Scientist: The target is a glyoxalase from Actinomycetes: MIRFACVTVDAADPYELAHWWAGATGWAVEEGAQAGDDQVMLQAPGAPGQPDVLFLRVPEGKSVKNRLHFDVEAAPGGSRDAEVERLVKLGAVPYEDHRAAEGGKGWMTLLDPEGNEFCICSNEAERAVTG

The starting antibody Fv, with heavy (H:) and light (L:) chains each numbered sequentially, is: VH: EVQLVQSGAEVKKPGASVKVSCKASGYSSPYNWIYWVRQAPGQGLEWIGEINTQNQGTNFNEKFKSRATLTVDTSTSTAYLELSSLRSEDTAVYYCARSNKKDYWGQGTLVTVSS VL: DIQMTQSPSSLSASVGDRVTITCKASQNIKDYLAWFQQKPGKAPKGLIRSASSLYSGVPSRFSGSGSGTDFTLTISSLQPEDFATYYCQQFRNTPWTFGQGTKVEIK

This is the structural model for those sequences.
């Protein structure tokens, strides 16, 4: 049996990308991380038991779309569309808008500052709305 | 504690190649990035390039890209710099380094290029 | 490529002096700057990373400041073992360029 230990994201600048995702998630970057570090950990809060995200410096850039990506949602009390606006102001790039799908409860694909695709989805409360 | 131990001094003729080794020993862990720096006599430090020890990808100072080859042998924890088509201006001390959260430098390898 | 220019190229000082060395980047490197000390016949030794963070074991008389393009290394009270050449290096973009060095000599 195996368990997920963390999710690893290859990056050109782990420090800067980790801090961007810290702003996106509200998670903390590991204590002692410094500019130019080859490895930086973004630490998941203890609940709901999500894995840490490790950013690693690699020499190659992204050349094709990722075959793995994050699906994220607004925290309870937030909304998909408000988070899309916030993330774009933070530096995410709109990529594909599928929010009209599923009766308006679809997702928006954004790029992080290094061009990694991720999807912002409706949360449970938003999916539960019938009207 | 990691120690980086480099191969001994070399004397080469113009047009030859040299291969400098850099071995991790002591309290070593796998390298993530090893970079190479040289210093000509009486001169400053010049960055040559770097290699990622996990996937062997490289970045080079463009000045050296056509003549420099970086490799890693993970079974022996040894990185290599090979510099071809040597000229007299390549006379320098060549250092390997690991400069992330801890600053580890090799002791240097003098390469002398003379007729 | 990002050019790093140190000033002065050399200086003479006495034990106990306050020494200031500057490093200027040709473009914004944020705080992606390190300082190194090198003594004759020895490999460089890291002093400071992230413009202002001391490496472990580095004496507190060393300090770094600055961000963007202008950076300073300060030795608050020069000791006999501090006579050396000092280099800055940027880590913002490859190639990871060095400054030309500043030699600190006994007056």
């Amino acid at each position: 049996m195996i368990r997920f230990a963390c999710v690893t994201v290859d990056a050109a600048d782990p420090y800067e990308l980790a801090h961007w995702w810290a702003g996106a998630t509200g998670w903390a970057v590991e204590e002692g991380a410094q500019a130019g570090d080859d490895q930086v950990m973004l630490q998941a809060p203890g609940a709901p038991g999500q894995p840490d995200v490790l950013f690693l410096r690699v020499p190659e850039g992204k050349s094709v779309k990722n075959r793995l990506h994050f699906d994220v949602e607004a925290a309870p009390g937030g909304s998909r569309d408000a988070e899309v606006e916030r993330l774009v102001k933070l530096g995410a790039v709109p990529y594909e808008d599928h929010r009209a799908a599923e009766g308006g409860k679809g997702w928006m694909t954004l790029l992080d500052p290094e061009g990694n695709e991720f999807c912002i989805c409706s949360n449970e409360a938003e999916r539960a709305v019938t009207g | 504690e990691v120690q980086l131990v480099q191969s001994g001094a070399e004397v080469k003729k113009p047009g030859a190649s040299v291969k400098v080794s850099c071995k991790a020993s002591g309290y070593s862990s796998p390298y993530n990035w090893i970079y190479w720096v040289r210093q000509a006599p009486g001169q400053g430090l010049e960055w040559i390039g770097e290699i990622n020890t996990q996937n062997q990808g490289t970045n080079f100072n463009e000045k050296f890209k056509s003549r420099a080859t970086l490799t890693v042998d993970t079974s022996t924890s040894t990185a290599y710099l090979e510099l071809s088509s040597l000229r007299s201006e390549d006379t320098a001390v060549y250092y390997c380094a690991r400069s992330n959260k801890k600053d580890y430098w090799g002791q240097g390898t003098l390469v002398t290029v003379s007729s | 490529d990002i050019q790093m220019t140190q000033s002065p190229s050399s200086l003479s000082a006495s034990v106990g002096d306050r020494v200031t060395i500057t490093c200027k980047a040709s473009q914004n490197i944020k705080d992606y700057l390190a300082w190194f000390q090198q003594k004759p016949g020895k490999a460089p030794k890291g002093l400071i990373r992230s413009a202002s963070s001391l490496y472990s074991g580095v004496p507190s008389r060393f300090s770094g400041s600055g961000s963007g393009t202008d950076f300073t290394l300060t030795i608050s009270s020069l000791q006999p073992e501090d006579f050396a050449t000092y280099y800055c290096q940027q880590f913002r973009n490859t190639p990871w360029t060095f400054g030309q060095g500043t030699k600190v000599e006994i007056k």

Colleague: All structures and binding effects here are computed by a model rather than measured.

Scientist: What does threonine in place of H:Ser28 do?

Colleague: Predicted affinity hardly moves, so the starting design remains the reference. Neither side chain keeps a stable contact with the target from this spot in CDR-H1. Nearby, the backbone of H:Tyr31 gains a hydrogen bond to target Gln39, with no evident benefit.

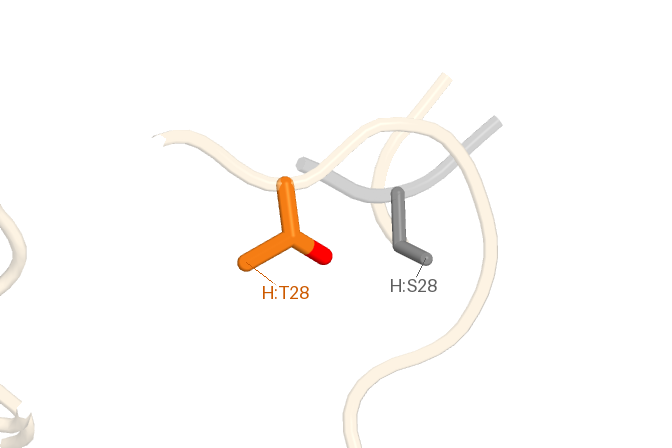
Threonine (orange) in place of H:Ser28 (gray), with the old binder overlaid on the new pose and no target residue (otherwise blue) near enough to draw. In every panel, a dashed line is a polar contact in that particular model; some don't hold up in repeat predictions, and the text doesn't count them.

Scientist: And asparagine in place of L:Tyr32?

Colleague: Computed binding goes down sharply. In CDR-L1, the tyrosine hydrogen-bonds to target Asp13 and rests against that residue, Ala35 and Gly36. Asparagine is probably too small to span them, but this candidate has no reliable pose, so its contacts are unknown.

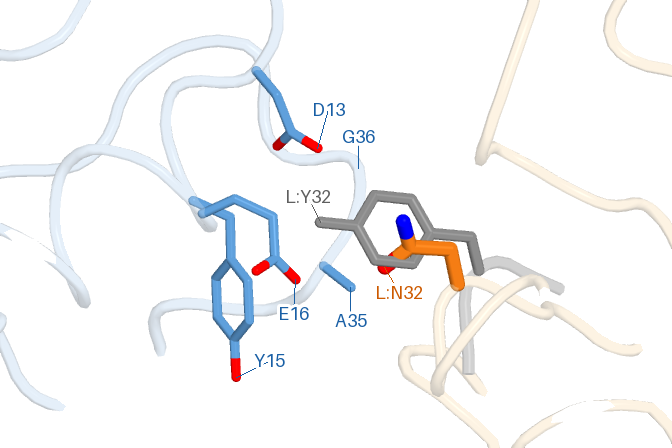
Asparagine in place of L:Tyr32, with target Asp13, Tyr15, Glu16, Ala35 and Gly36.

Scientist: What about glutamate in place of its neighbor, L:Asp31?

Colleague: That candidate scores above the reference and replaces it. Both acidic side chains only graze target Ala35, so the local contacts don't explain the gain. In CDR-H3, H:Asn100 and H:Lys101 acquire hydrogen bonds to the backbone of target Gly36 and Gln39, respectively, which may reflect better seating of that loop.

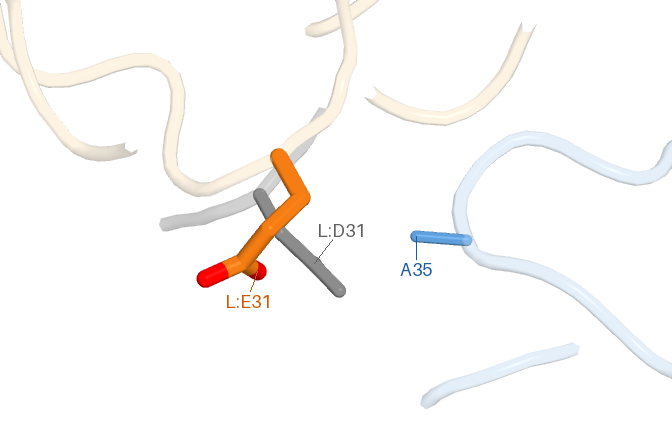
Glutamate in place of L:Asp31, beside target Ala35.

Scientist: With L:Glu31 carried forward, how does aspartate in place of H:Ser29 fare?

Colleague: It is predicted to be tolerated, with no advantage, and isn't kept. The CDR-H1 serine only brushes target Gln39, whereas aspartate hydrogen-bonds to it. The new bond may merely repay the cost of drawing a charged group away from water.

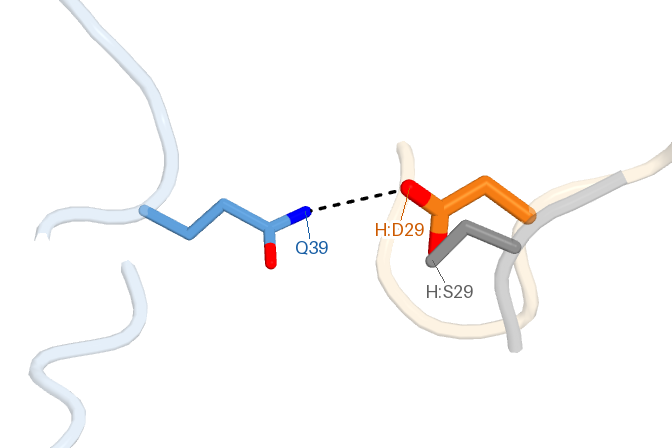
Aspartate in place of H:Ser29, beside target Gln39.

Scientist: What happens with serine in place of H:Asn100?

Colleague: Predicted affinity falls. The asparagine hydrogen-bonds to the target backbone at Gly36 and Asp38 and lies against Asp37 and Asp38, while serine scarcely reaches Asp38. H:Lys101 also loses its contacts with target Asp37 and Gln39. CDR-H2 picks up contacts with target Pro59 and Glu60, but these apparently can't replace the longer amide's hold on the target loop.

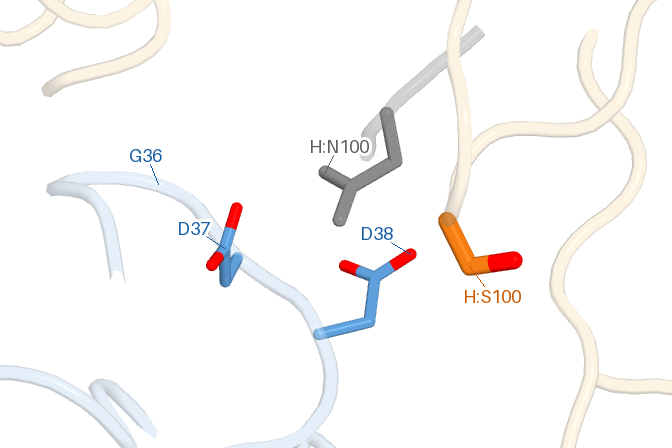
Serine in place of H:Asn100, with target Gly36, Asp37 and Asp38.

Scientist: And aspartate in place of H:Trp33, in CDR-H1?

Colleague: It is inferior by the score. Tryptophan covers target Asp38, Arg57, Val58 and Pro59 and hydrogen-bonds to the Arg57 backbone. Aspartate still touches Pro59 and forms a salt bridge with Arg57, but gives up the rest, and H:Lys101 loses its salt bridge to target Glu30. A broad ring seems to suit this surface better than a small complementary charge.

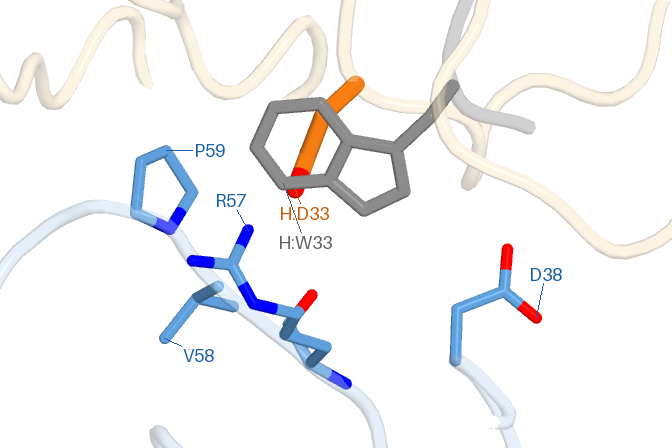
Aspartate in place of H:Trp33, with target Asp38, Arg57, Val58 and Pro59.

Scientist: How about glycine in place of H:Lys101?

Colleague: This mutation is predicted to be damaging. Lysine pairs with target Glu30, lies along Asp37 and hydrogen-bonds to the Gln39 backbone. Glycine keeps only a faint contact with Asp37, and H:Asn100 lets go of target Gly36 and Asp37. The acidic patch likely favors a long, positive side chain, and glycine may also loosen CDR-H3.

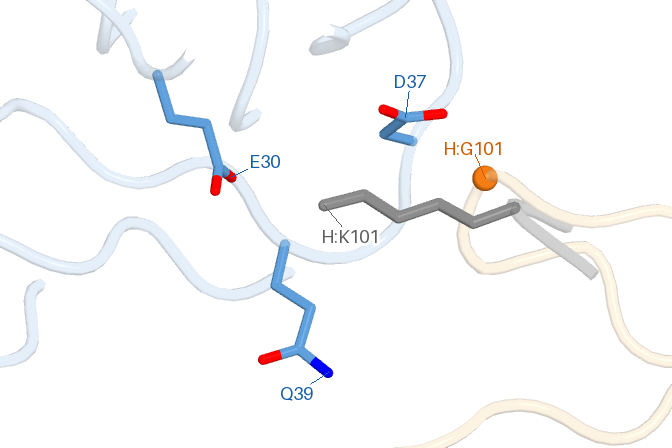
Glycine in place of H:Lys101, with target Glu30, Asp37 and Gln39.

Scientist: What does proline in place of L:Arg49 do?

Colleague: The candidate scores far below the reference. Although it belongs to the framework, this arginine forms a salt bridge with target Asp37 and leans on Gln34. Proline has no charge and only skims Gln34. H:Asn100 also loses its hydrogen bonds to the target backbone, so the damage appears to spread along the same target loop.

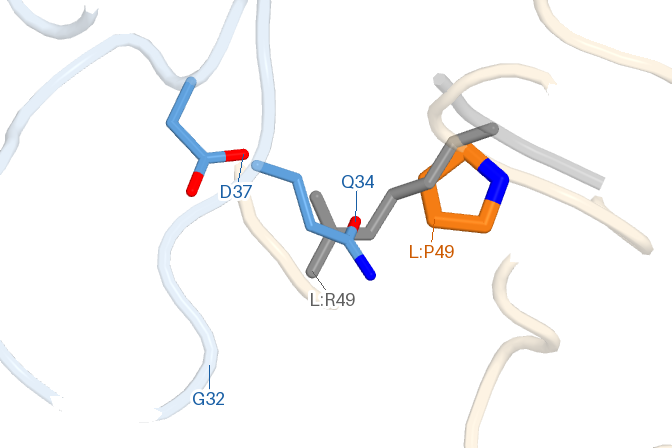
Proline in place of L:Arg49, with target Gly32, Gln34 and Asp37.

Scientist: And tryptophan in place of L:Tyr32?

Colleague: Predicted affinity falls steeply. No trustworthy pose emerges to compare with tyrosine's contacts at target Asp13, Ala35 and Gly36. Since both a small polar residue and a larger aromatic one do badly, the site may need tyrosine's particular combination of ring size and hydroxyl.

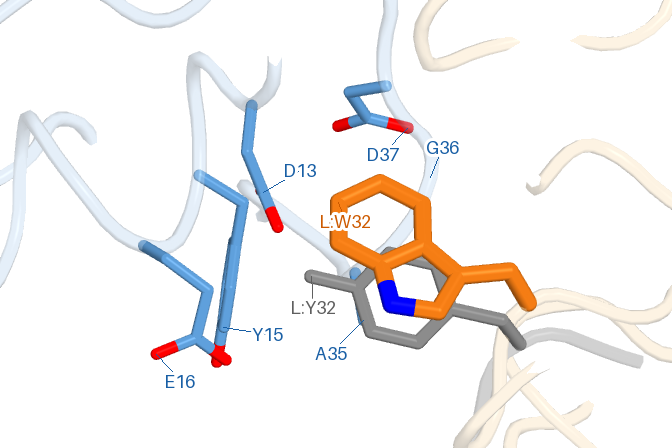
Tryptophan in place of L:Tyr32, with target Asp13, Tyr15, Glu16 and Ala35 through Asp37.

Scientist: What about arginine in place of L:Ser53, in CDR-L2?

Colleague: Computed binding stays about level, and the reference keeps its serine. A hydrogen bond to target Gln34 gives way to packing against the same residue, which looks like an even trade.

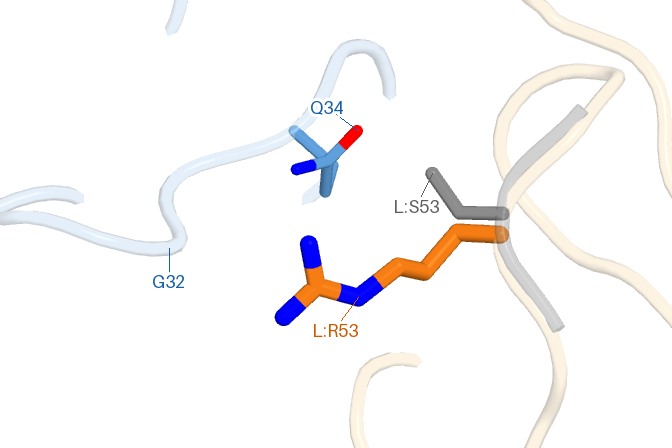
Arginine in place of L:Ser53, with target Gly32 and Gln34.

Scientist: How does phenylalanine in place of H:Asn52 fare?

Colleague: Predicted affinity rises, and this candidate becomes the reference. The CDR-H2 asparagine makes only a glancing contact with target Arg57, whereas phenylalanine settles against Leu56, Val58 and Pro59. Burying those nonpolar side chains under a ring plausibly explains the gain. H:Asn55 also picks up a hydrogen bond to target Glu60.

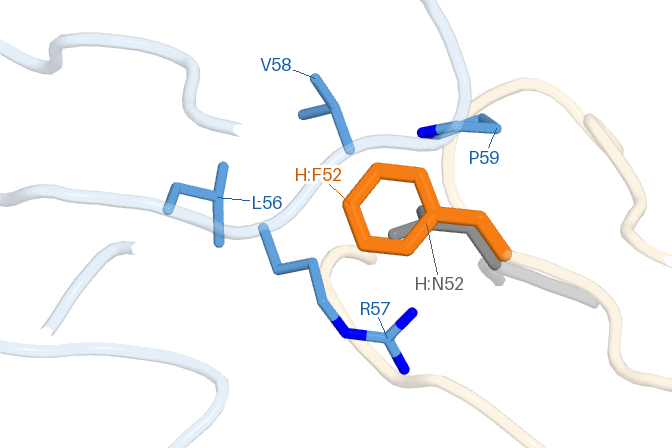
Phenylalanine in place of H:Asn52, with target Leu56, Arg57, Val58 and Pro59.

Scientist: On that reference, what does alanine in place of H:Gly57 do?

Colleague: Computed binding goes down. Alanine presses on target Pro59, which the CDR-H2 glycine hardly meets, and the light chain gains contacts too. However, H:Asn100 loses its bond to target Gly36, and both it and H:Lys101 come away from target Asp37. The added methyl may shift the binder at the expense of CDR-H3.

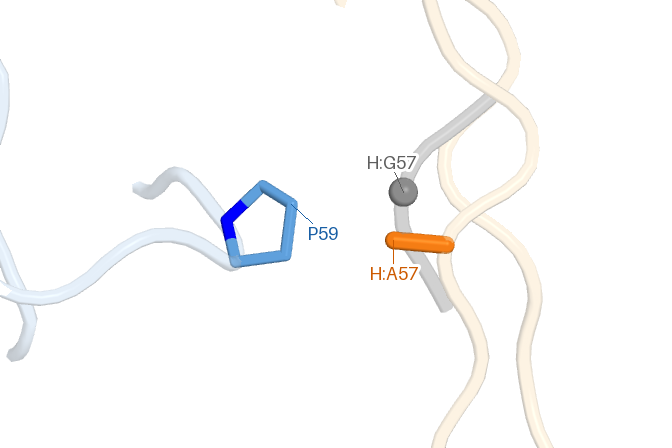
Alanine in place of H:Gly57, beside target Pro59.

Scientist: And proline in place of L:Lys30?

Colleague: It scores about even with the reference and isn't adopted. The CDR-L1 lysine forms a salt bridge with Glu16 on a target helix, while proline makes no lasting contact. That bridge seems dispensable, perhaps because L:Arg92 also pairs with target Glu16.

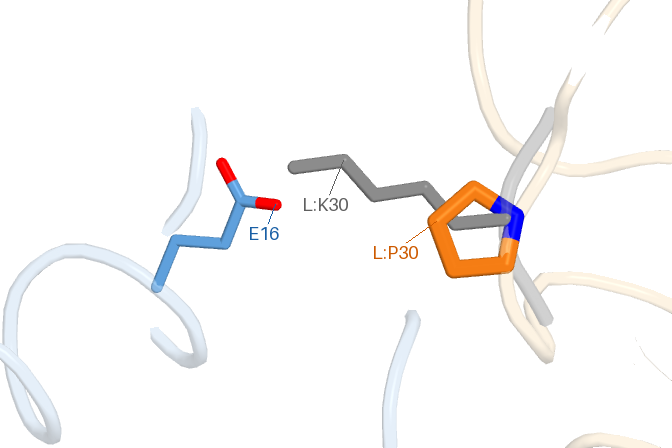
Proline in place of L:Lys30, beside target Glu16.

Scientist: What about tryptophan in place of L:Tyr32 now that H:Phe52 is present?

Colleague: It is predicted to be severely damaging. Here tryptophan lies against target Asp13, Glu16, Ala35 and Gly36, but lacks tyrosine's hydrogen bond to Asp13. CDR-H3 also loses its bonds to the backbone of target Gly36 and Gln39. The extra bulk probably disturbs the fit even as it touches more of the target.

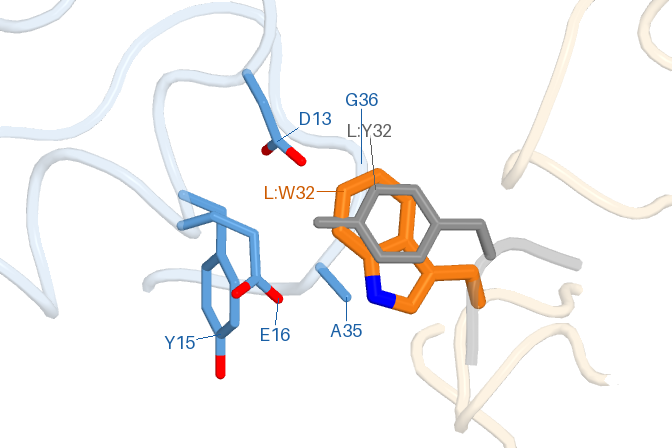
Tryptophan in place of L:Tyr32, with target Asp13, Tyr15, Glu16, Ala35 and Gly36.

Scientist: Which design comes out best overall?

Colleague: The one with glutamate in place of L:Asp31 and phenylalanine in place of H:Asn52. It scores far above the start, and its interface is predicted with confidence. Its sequence is: VH: EVQLVQSGAEVKKPGASVKVSCKASGYSSPYNWIYWVRQAPGQGLEWIGEIFTQNQGTNFNEKFKSRATLTVDTSTSTAYLELSSLRSEDTAVYYCARSNKKDYWGQGTLVTVSS VL: DIQMTQSPSSLSASVGDRVTITCKASQNIKEYLAWFQQKPGKAPKGLIRSASSLYSGVPSRFSGSGSGTDFTLTISSLQPEDFATYYCQQFRNTPWTFGQGTKVEIK

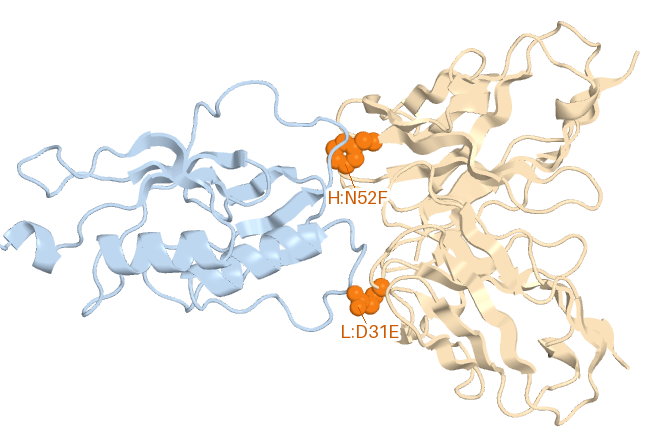
The whole final complex, with the target pale blue, the binder pale orange, and the side chains of L:Glu31 and H:Phe52 as orange spheres.

Scientist: So what does this target want from a binder?

Colleague: The predictions favor aromatic rings, H:Trp33 and H:Phe52, over target Leu56 through Pro59, and specifically L:Tyr32 at target Asp13, Ala35 and Gly36. Along the acidic target stretch from Glu30 to Asp38, they favor the long, positive H:Lys101 and L:Arg49, with the amide of H:Asn100 holding the backbone. L:Glu31 is preferred to aspartate, for unclear reasons. H:Glu50 pairs with target Arg57, and L:Arg92 with target Asp13 and Glu16, though no mutation tests either.

The predictions argue against shortening H:Trp33, H:Asn100 or H:Lys101, replacing L:Arg49 with proline, swapping out L:Tyr32 or enlarging H:Gly57. A new local contact doesn't ensure better computed binding, especially when CDR-H3 loses part of its grip in the exchange.